# Antibody Fv substitutions against a plasmid stabilization system protein

The target is a plasmid stabilization system protein from Planctomycetota.

Target sequence: MLQPIFTGPARRDLGAIWKHIAADSAEAADRFVDEVDRRIHLLCAQPTQGERDHRVGGCRRVLIGRYLLFYEQAGRELRILRLYHSARRIEKMRLRPDDSP

Starting Fv, numbered sequentially along each chain: VH: QVQLVQSGAEVRKPGASVKVSCKASGDTFDYYGWSWVRQAPGQGLEWMGGISLLLDLTNYAQAFQGRVTITANESTSTAYMELSSLRSEDTAIYYCARGKGIIGGLAYWGAGTLVTVSS VL: DIQMTQSPSTLSASIGDRVTITCRASEGSSYGIAWYQQKPGKAPKLLIYKASTLYSGAPSRFSGSGSGTDFTLTISSLQPDDFATYYCQQEYRGVSTFGGGTKLEIK

All structures and binding outcomes here come from computation, not from measurement.

## CDR-H1, CDR-H2 and CDR-L1

The first variant pairs H:Y31→F with L:Y31→P (H: and L: mark the binder's heavy and light chains, and unprefixed residues are the target's). It would seem that the pair leaves predicted affinity far below that of the starting design, which remains the incumbent. H:Y31 packs against P4 and F6 and hydrogen-bonds to D37, while L:Y31 lies across E27, D30, R31 and D34. Phenylalanine lacks the hydroxyl, and proline gives up the aromatic ring and constrains the backbone. The variant cannot be placed reliably, and neither substitution can be blamed alone.

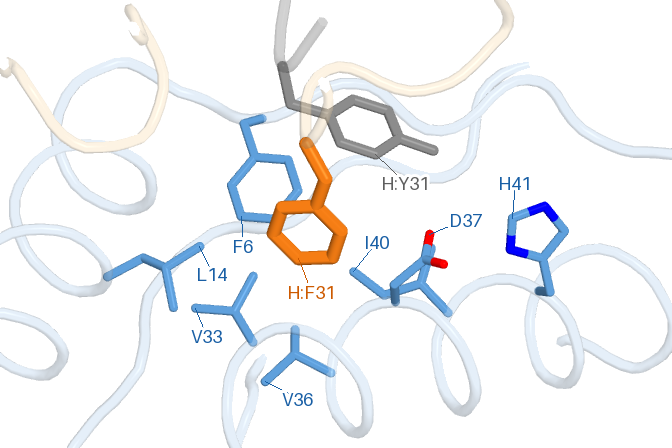
H:Y31→F near F6, D37, I40 and H41, with the old side chain in gray, the new one in orange and target residues in blue. Only one of the repeated predictions is pictured each time, with dashes for its possible hydrogen bonds; some don't hold up in repeat predictions, and the text doesn't count them.

Incorporating H:D56→I and L:S29→N is predicted to boost affinity, and this variant becomes the incumbent. H:D56 only grazes K19, whereas isoleucine rests against R11 and R12, whose long side chains offer nonpolar surface. L:N29 keeps the serine's packing on E27 and adds a hydrogen bond to D30. H:L54 leaves R11, but H:Y32 now packs on D37, and backbone hydrogen bonds join H:I102 to D37 and L:S30 to E27. Either substitution, or both, could account for the gain.

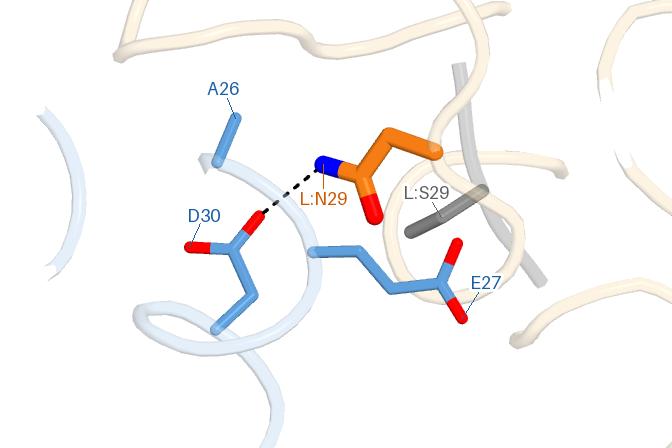
L:S29→N beside A26, E27 and D30.

Predicted affinity after L:Y31→R stands far below that of the incumbent. Arginine forms salt bridges with D30 and D34, as one might expect on an acidic helix face, but of the tyrosine's packing it keeps only that on D30. The broad cover of a flat ring appears to be worth more here than charge pairing.

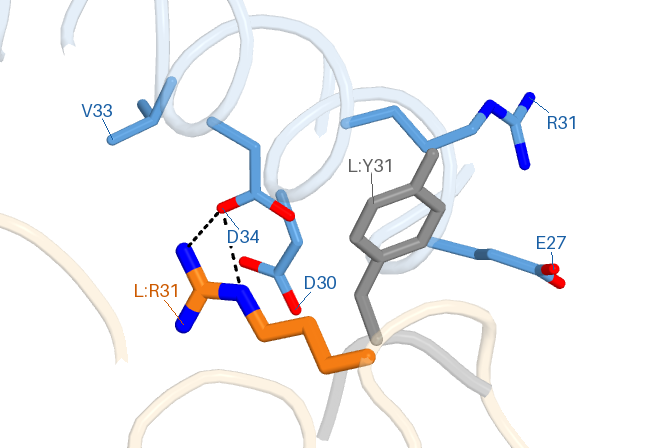
L:Y31→R among E27, D30, R31, V33 and D34.

The binder with H:Y31→F and L:N29→T is expected to bind much less avidly than the incumbent. Phenylalanine preserves the packing on P4 and F6, but threonine hardly reaches E27 and makes no hydrogen bond to D30. L:Y31 also slips off E27, though it gains a hydrogen bond to D34, and L:R93 loses its bond to the A22 backbone. The contacts point toward the light chain, without proving it responsible.

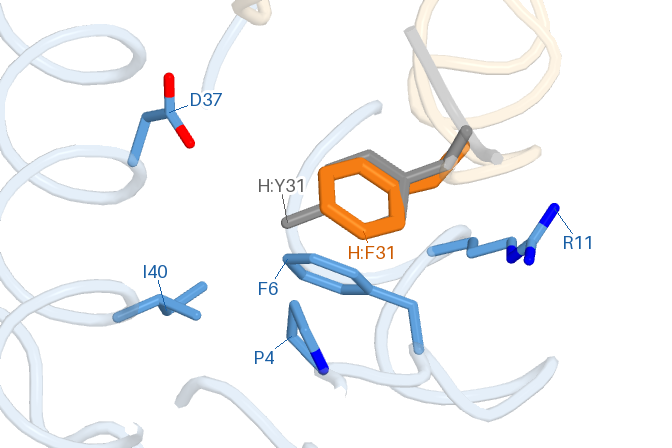
H:Y31→F near P4, F6, R11, D37 and I40.

It would seem that L:N29→R, on its own, leaves modelled affinity much lower. Arginine still packs on E27, but the hydrogen bond to D30 disappears and no salt bridge replaces it. A short amide probably presents its donor at the right distance, which a long, flexible cation fails to do.

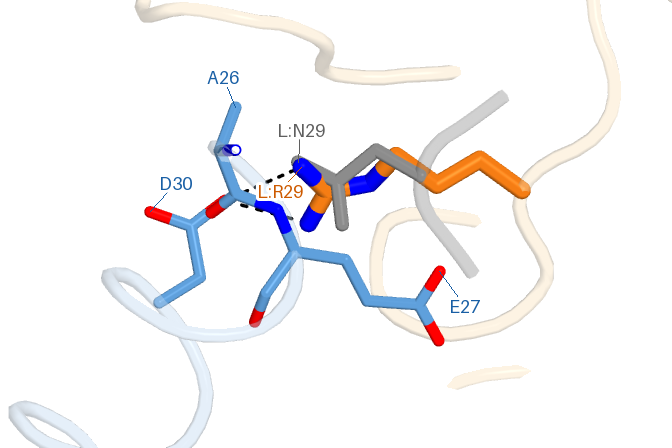
L:N29→R beside A26, E27 and D30.

## The CDR3 loops and their neighbours

Incorporating H:Y32→H and L:E91→D is not predicted to alter affinity appreciably, so the incumbent stays. The tyrosine packs on D37 and hydrogen-bonds to it, while histidine makes no lasting contact. Either acid at L:91 merely brushes D30. The backbone bond from L:S30 to E27 also goes, which suggests that both it and the H:Y32 contacts are dispensable in this setting.

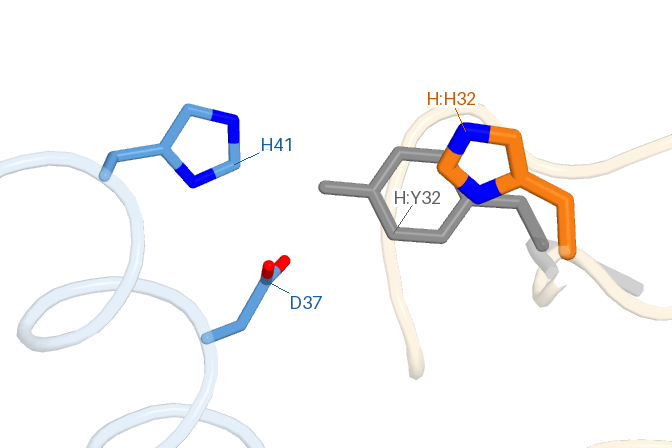
H:Y32→H near D37 and H41.

Computed affinity after H:I103→F and L:N29→S stands well below that of the incumbent, a large drop. The bulkier H:F103 trades V33 for D30 while staying on D34, and the return to serine removes the L:29 hydrogen bond to D30. Further off, H:L55 leaves L14, H:L57 leaves W18, and the H:I102 backbone bond to D37 breaks. Either substitution could be unseating the binder.

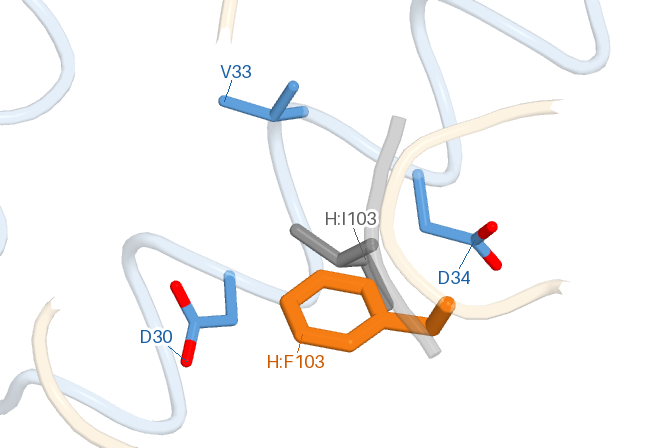
H:I103→F against D30, V33 and D34.

The binder with L:N29→I should, by prediction, bind far less avidly than the incumbent. Isoleucine cannot donate a side-chain hydrogen bond to D30, and it does not hold on to E27 either. The heavy chain loosens too, with H:L57 off W18, H:I103 off V33 and the H:I102 backbone bond gone. Every replacement tried for L:N29 loses the bond to D30, so that bond plausibly helps to position the whole Fv.

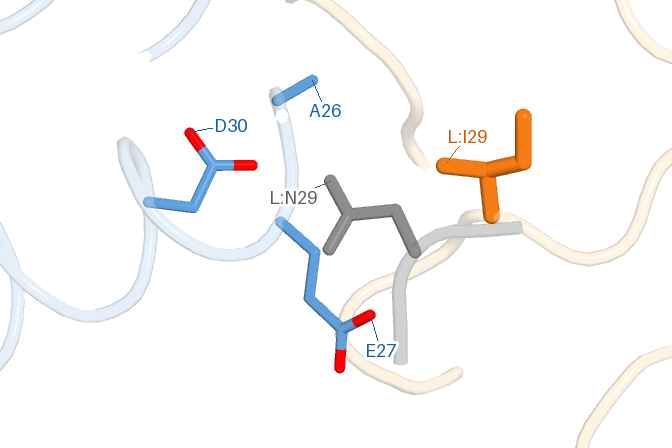
L:N29→I beside A26, E27 and D30.

It would seem that H:Y31→D with L:Y92→W leaves predicted affinity about where it was, and the pair is not carried forward. The pose, however, changes. H:D31 gives up the tyrosine's packing on P4 and F6 for a salt bridge with R82, and L:W92 has no consistent contact where tyrosine touched A26. A tie in another pose says little about whether the original pose can spare these rings.

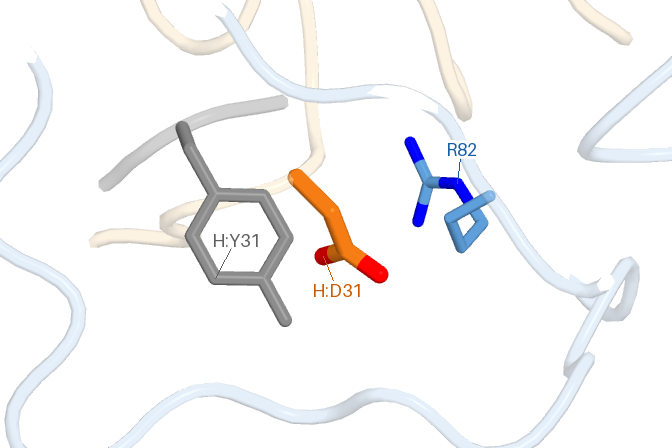
H:Y31→D with R82, the old binder superimposed on the new pose.

Incorporating H:Y32→R is expected to reduce affinity sharply. Arginine replaces the tyrosine's packing and hydrogen bond on D37 with a salt bridge, while the backbone bonds from H:I102 to D37 and L:S30 to E27 are lost. Since histidine is tolerated here without steady contact, the cost probably comes from what arginine introduces, perhaps competition with CDR-H3 for D37.

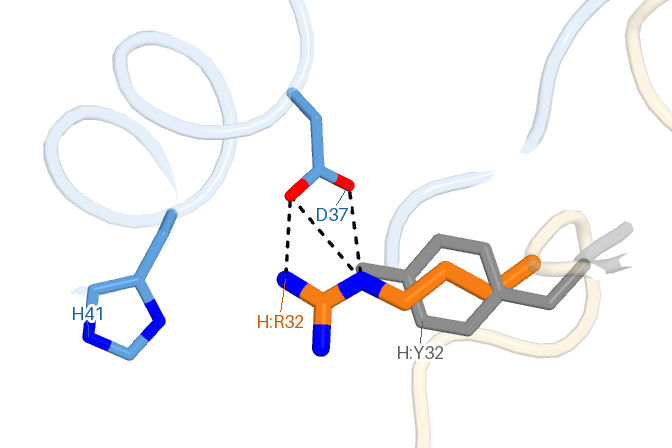
H:Y32→R near D37 and H41.

## Around the acidic helix face and R11

Predicted affinity after L:S30→Y stands far below that of the incumbent. The serine hydrogen-bonds to E27 through its backbone, whereas tyrosine packs on E27 instead. L:N29 loses its bond to D30, L:Y92 leaves A26, and the H:I102 backbone bond to D37 breaks. The large ring likely shifts the loop away from the placement its neighbours need.

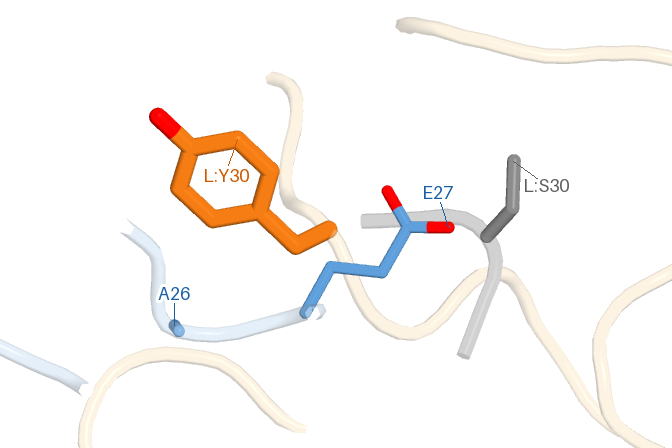
L:S30→Y near A26 and E27, the old binder superimposed on the new pose.

The binder with L:Y31→D is predicted to bind much less avidly than the incumbent, and no dependable pose emerges. Aspartate removes the ring that covers E27, D30, R31 and D34 and puts a negative charge among target acids. Repulsion may contribute, but arginine also fares badly here, so lost packing is the likelier common cause.

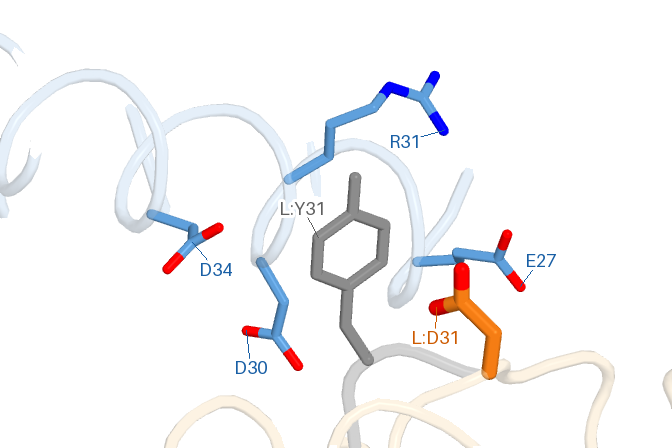
L:Y31→D by E27, D30, R31 and D34, the variant superimposed on the earlier pose.

It would seem that H:D30→S leaves predicted affinity higher, and this variant becomes the incumbent. The aspartate, salt-bridged to R11 in the starting design, has no stable contact in the outgoing incumbent, whereas serine hydrogen-bonds to R11. Next door, H:Y31 gains packing on D37 and I40, while H:F29 leaves P4 and H41 and H:Y32 loses its bond to D37. The benefit may come from CDR-H1 settling differently as much as from the new bond.

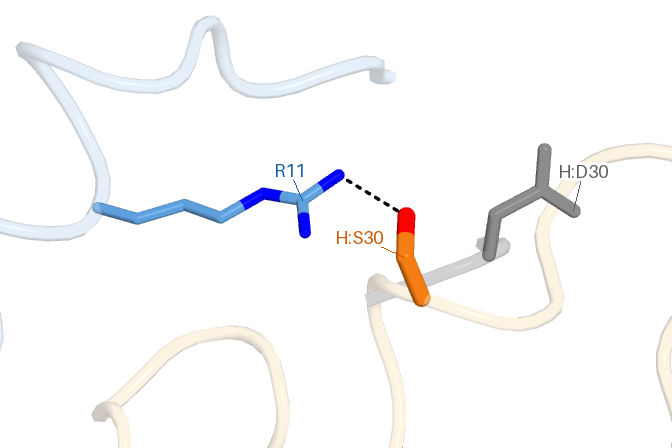
H:D30→S with R11, the old binder superimposed on the new pose.

Incorporating H:Y32→N and L:K50→W is predicted to reduce affinity severely, leaving no trustworthy pose. H:Y32 by now only skims H41, whereas L:K50 packs on D34 and forms a salt bridge with it. Putting a bulky, neutral indole in place of that lysine is the more obvious suspect, but neither substitution is tested alone.

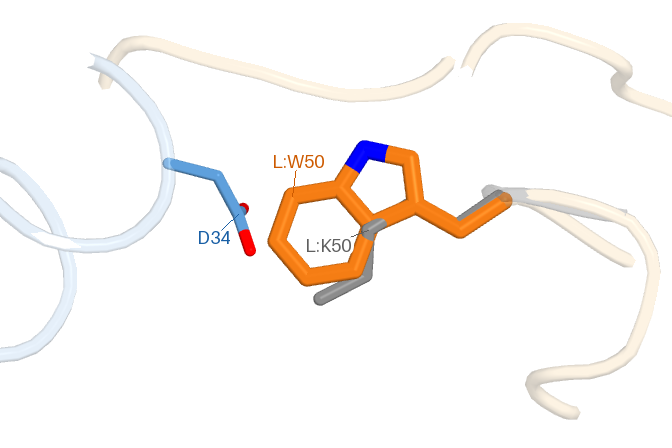
L:K50→W by D34, the variant superimposed on the earlier pose.

## CDR-H1, CDR-H3 and CDR-L3

Modelled affinity after H:S30→E stands roughly level with that of the incumbent, which keeps its serine. Glutamate packs against R11 in place of the hydrogen bond. The serine's bond is therefore replaceable, and negative charge alone is unlikely to explain why aspartate does less well. Both serine and glutamate engage R11, which may be what counts.

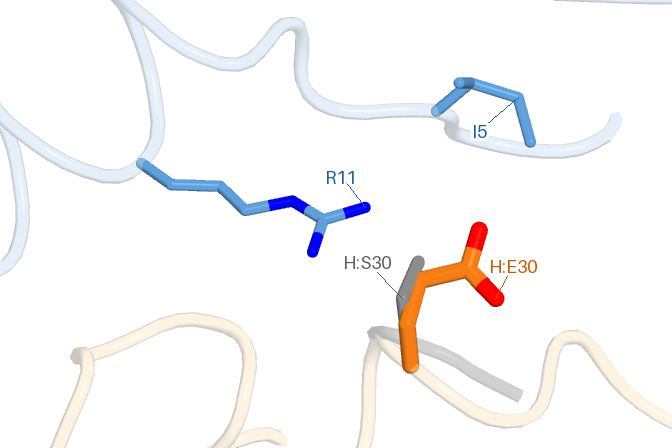
H:S30→E near I5 and R11.

The binder with H:I102→Y is expected to bind far less avidly than the incumbent. Isoleucine fits against V33 and D37. Tyrosine spreads over D30, V33 and D34, hydrogen-bonds to D30 and has a backbone bond to D37. Despite this and new bonds elsewhere, H:S30 loses its bond to R11, H:Y31 leaves I40 and H:L57 leaves W18. The ring seems to gain local contacts at the expense of the overall fit.

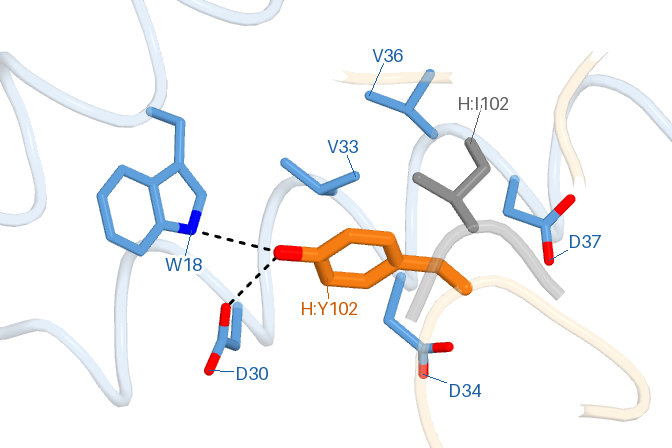
H:I102→Y among W18, D30, V33, D34, V36 and D37.

It would seem that L:R93→P leaves computed affinity lower. Arginine hydrogen-bonds to the A22 backbone and packs on A26, while proline sits against W18 and D30 instead, and the L:S30 backbone bond to E27 is lost. Proline has no donor to offer, and its new packing apparently does not compensate.

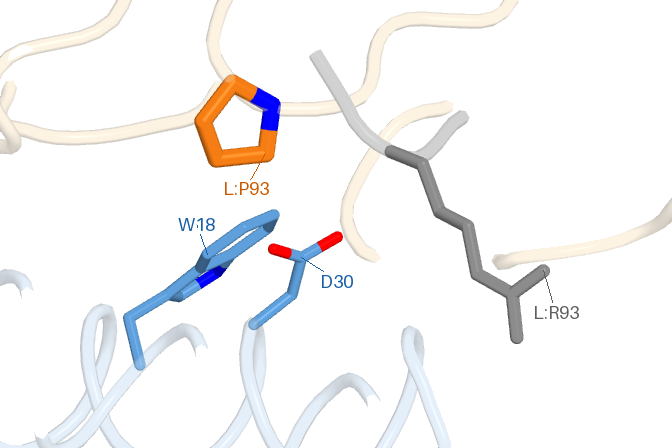
L:R93→P near W18 and D30, the old binder superimposed on the new pose.

Incorporating H:T28→G is predicted to make little difference to affinity, and the incumbent stays. Threonine has only glancing contact with Q3 and P4, and glycine only with Q3, on which H:D27 now packs. This side chain lies at the rim and appears to contribute little.

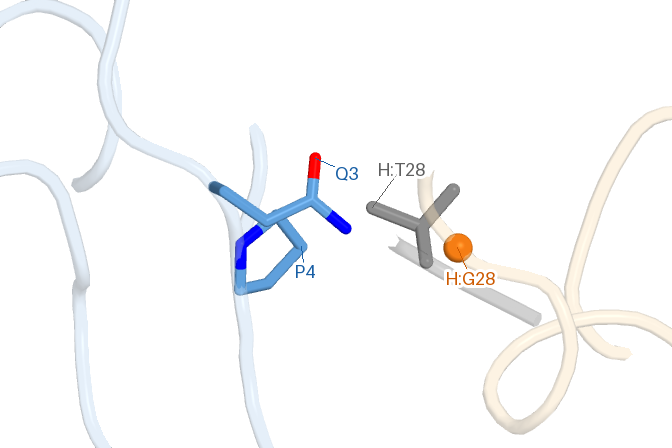
H:T28→G near Q3 and P4.

## The interface as a whole

The best design carries H:D30→S, H:D56→I and L:S29→N. It is predicted to bind better than the starting design, with a confidently modelled interface.

Final Fv: VH: QVQLVQSGAEVRKPGASVKVSCKASGDTFSYYGWSWVRQAPGQGLEWMGGISLLLILTNYAQAFQGRVTITANESTSTAYMELSSLRSEDTAIYYCARGKGIIGGLAYWGAGTLVTVSS VL: DIQMTQSPSTLSASIGDRVTITCRASEGNSYGIAWYQQKPGKAPKLLIYKASTLYSGAPSRFSGSGSGTDFTLTISSLQPDDFATYYCQQEYRGVSTFGGGTKLEIK

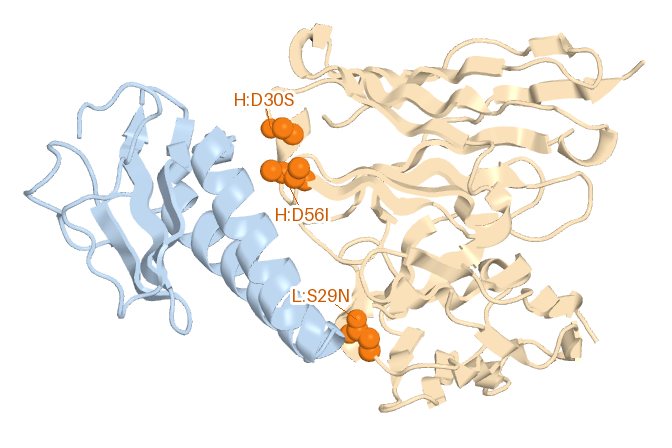
The whole final complex, with the target in pale blue, the binder in pale orange and side chains that differ from the start as orange spheres.

On the helix face from E27 to D34, the predictions favor shape and well-placed hydrogen bonds over added charge. They favor tyrosine at L:31 to cover the surface, asparagine at L:29 to reach D30, and a small residue at L:30. Arginine at L:93 holds the A22 backbone, and lysine at L:50 pairs with D34, although its individual value is untested.

Against V33 and its neighbours, the predictions favor compact isoleucines at H:102 and H:103, with the clearer evidence at H:102. H:Y31 covers P4, F6, D37, I40 and H41, but is never changed alone. H:L54, H:L55 and H:L57 supply aliphatic packing across F6, L14 and W18 and are not varied. Around R11, the favored design has serine at H:30, where glutamate does about as well, together with isoleucine at H:56 and the framework salt bridge from H:E74. H:28 tolerates glycine.

The predictions argue against arginine at L:29, L:31 or H:32, aromatic bulk at L:30 or H:102, isoleucine at L:29, aspartate at L:31 and proline at L:93. A new salt bridge or hydrogen bond is a poor trade when it displaces the packing that seats the rest of the Fv.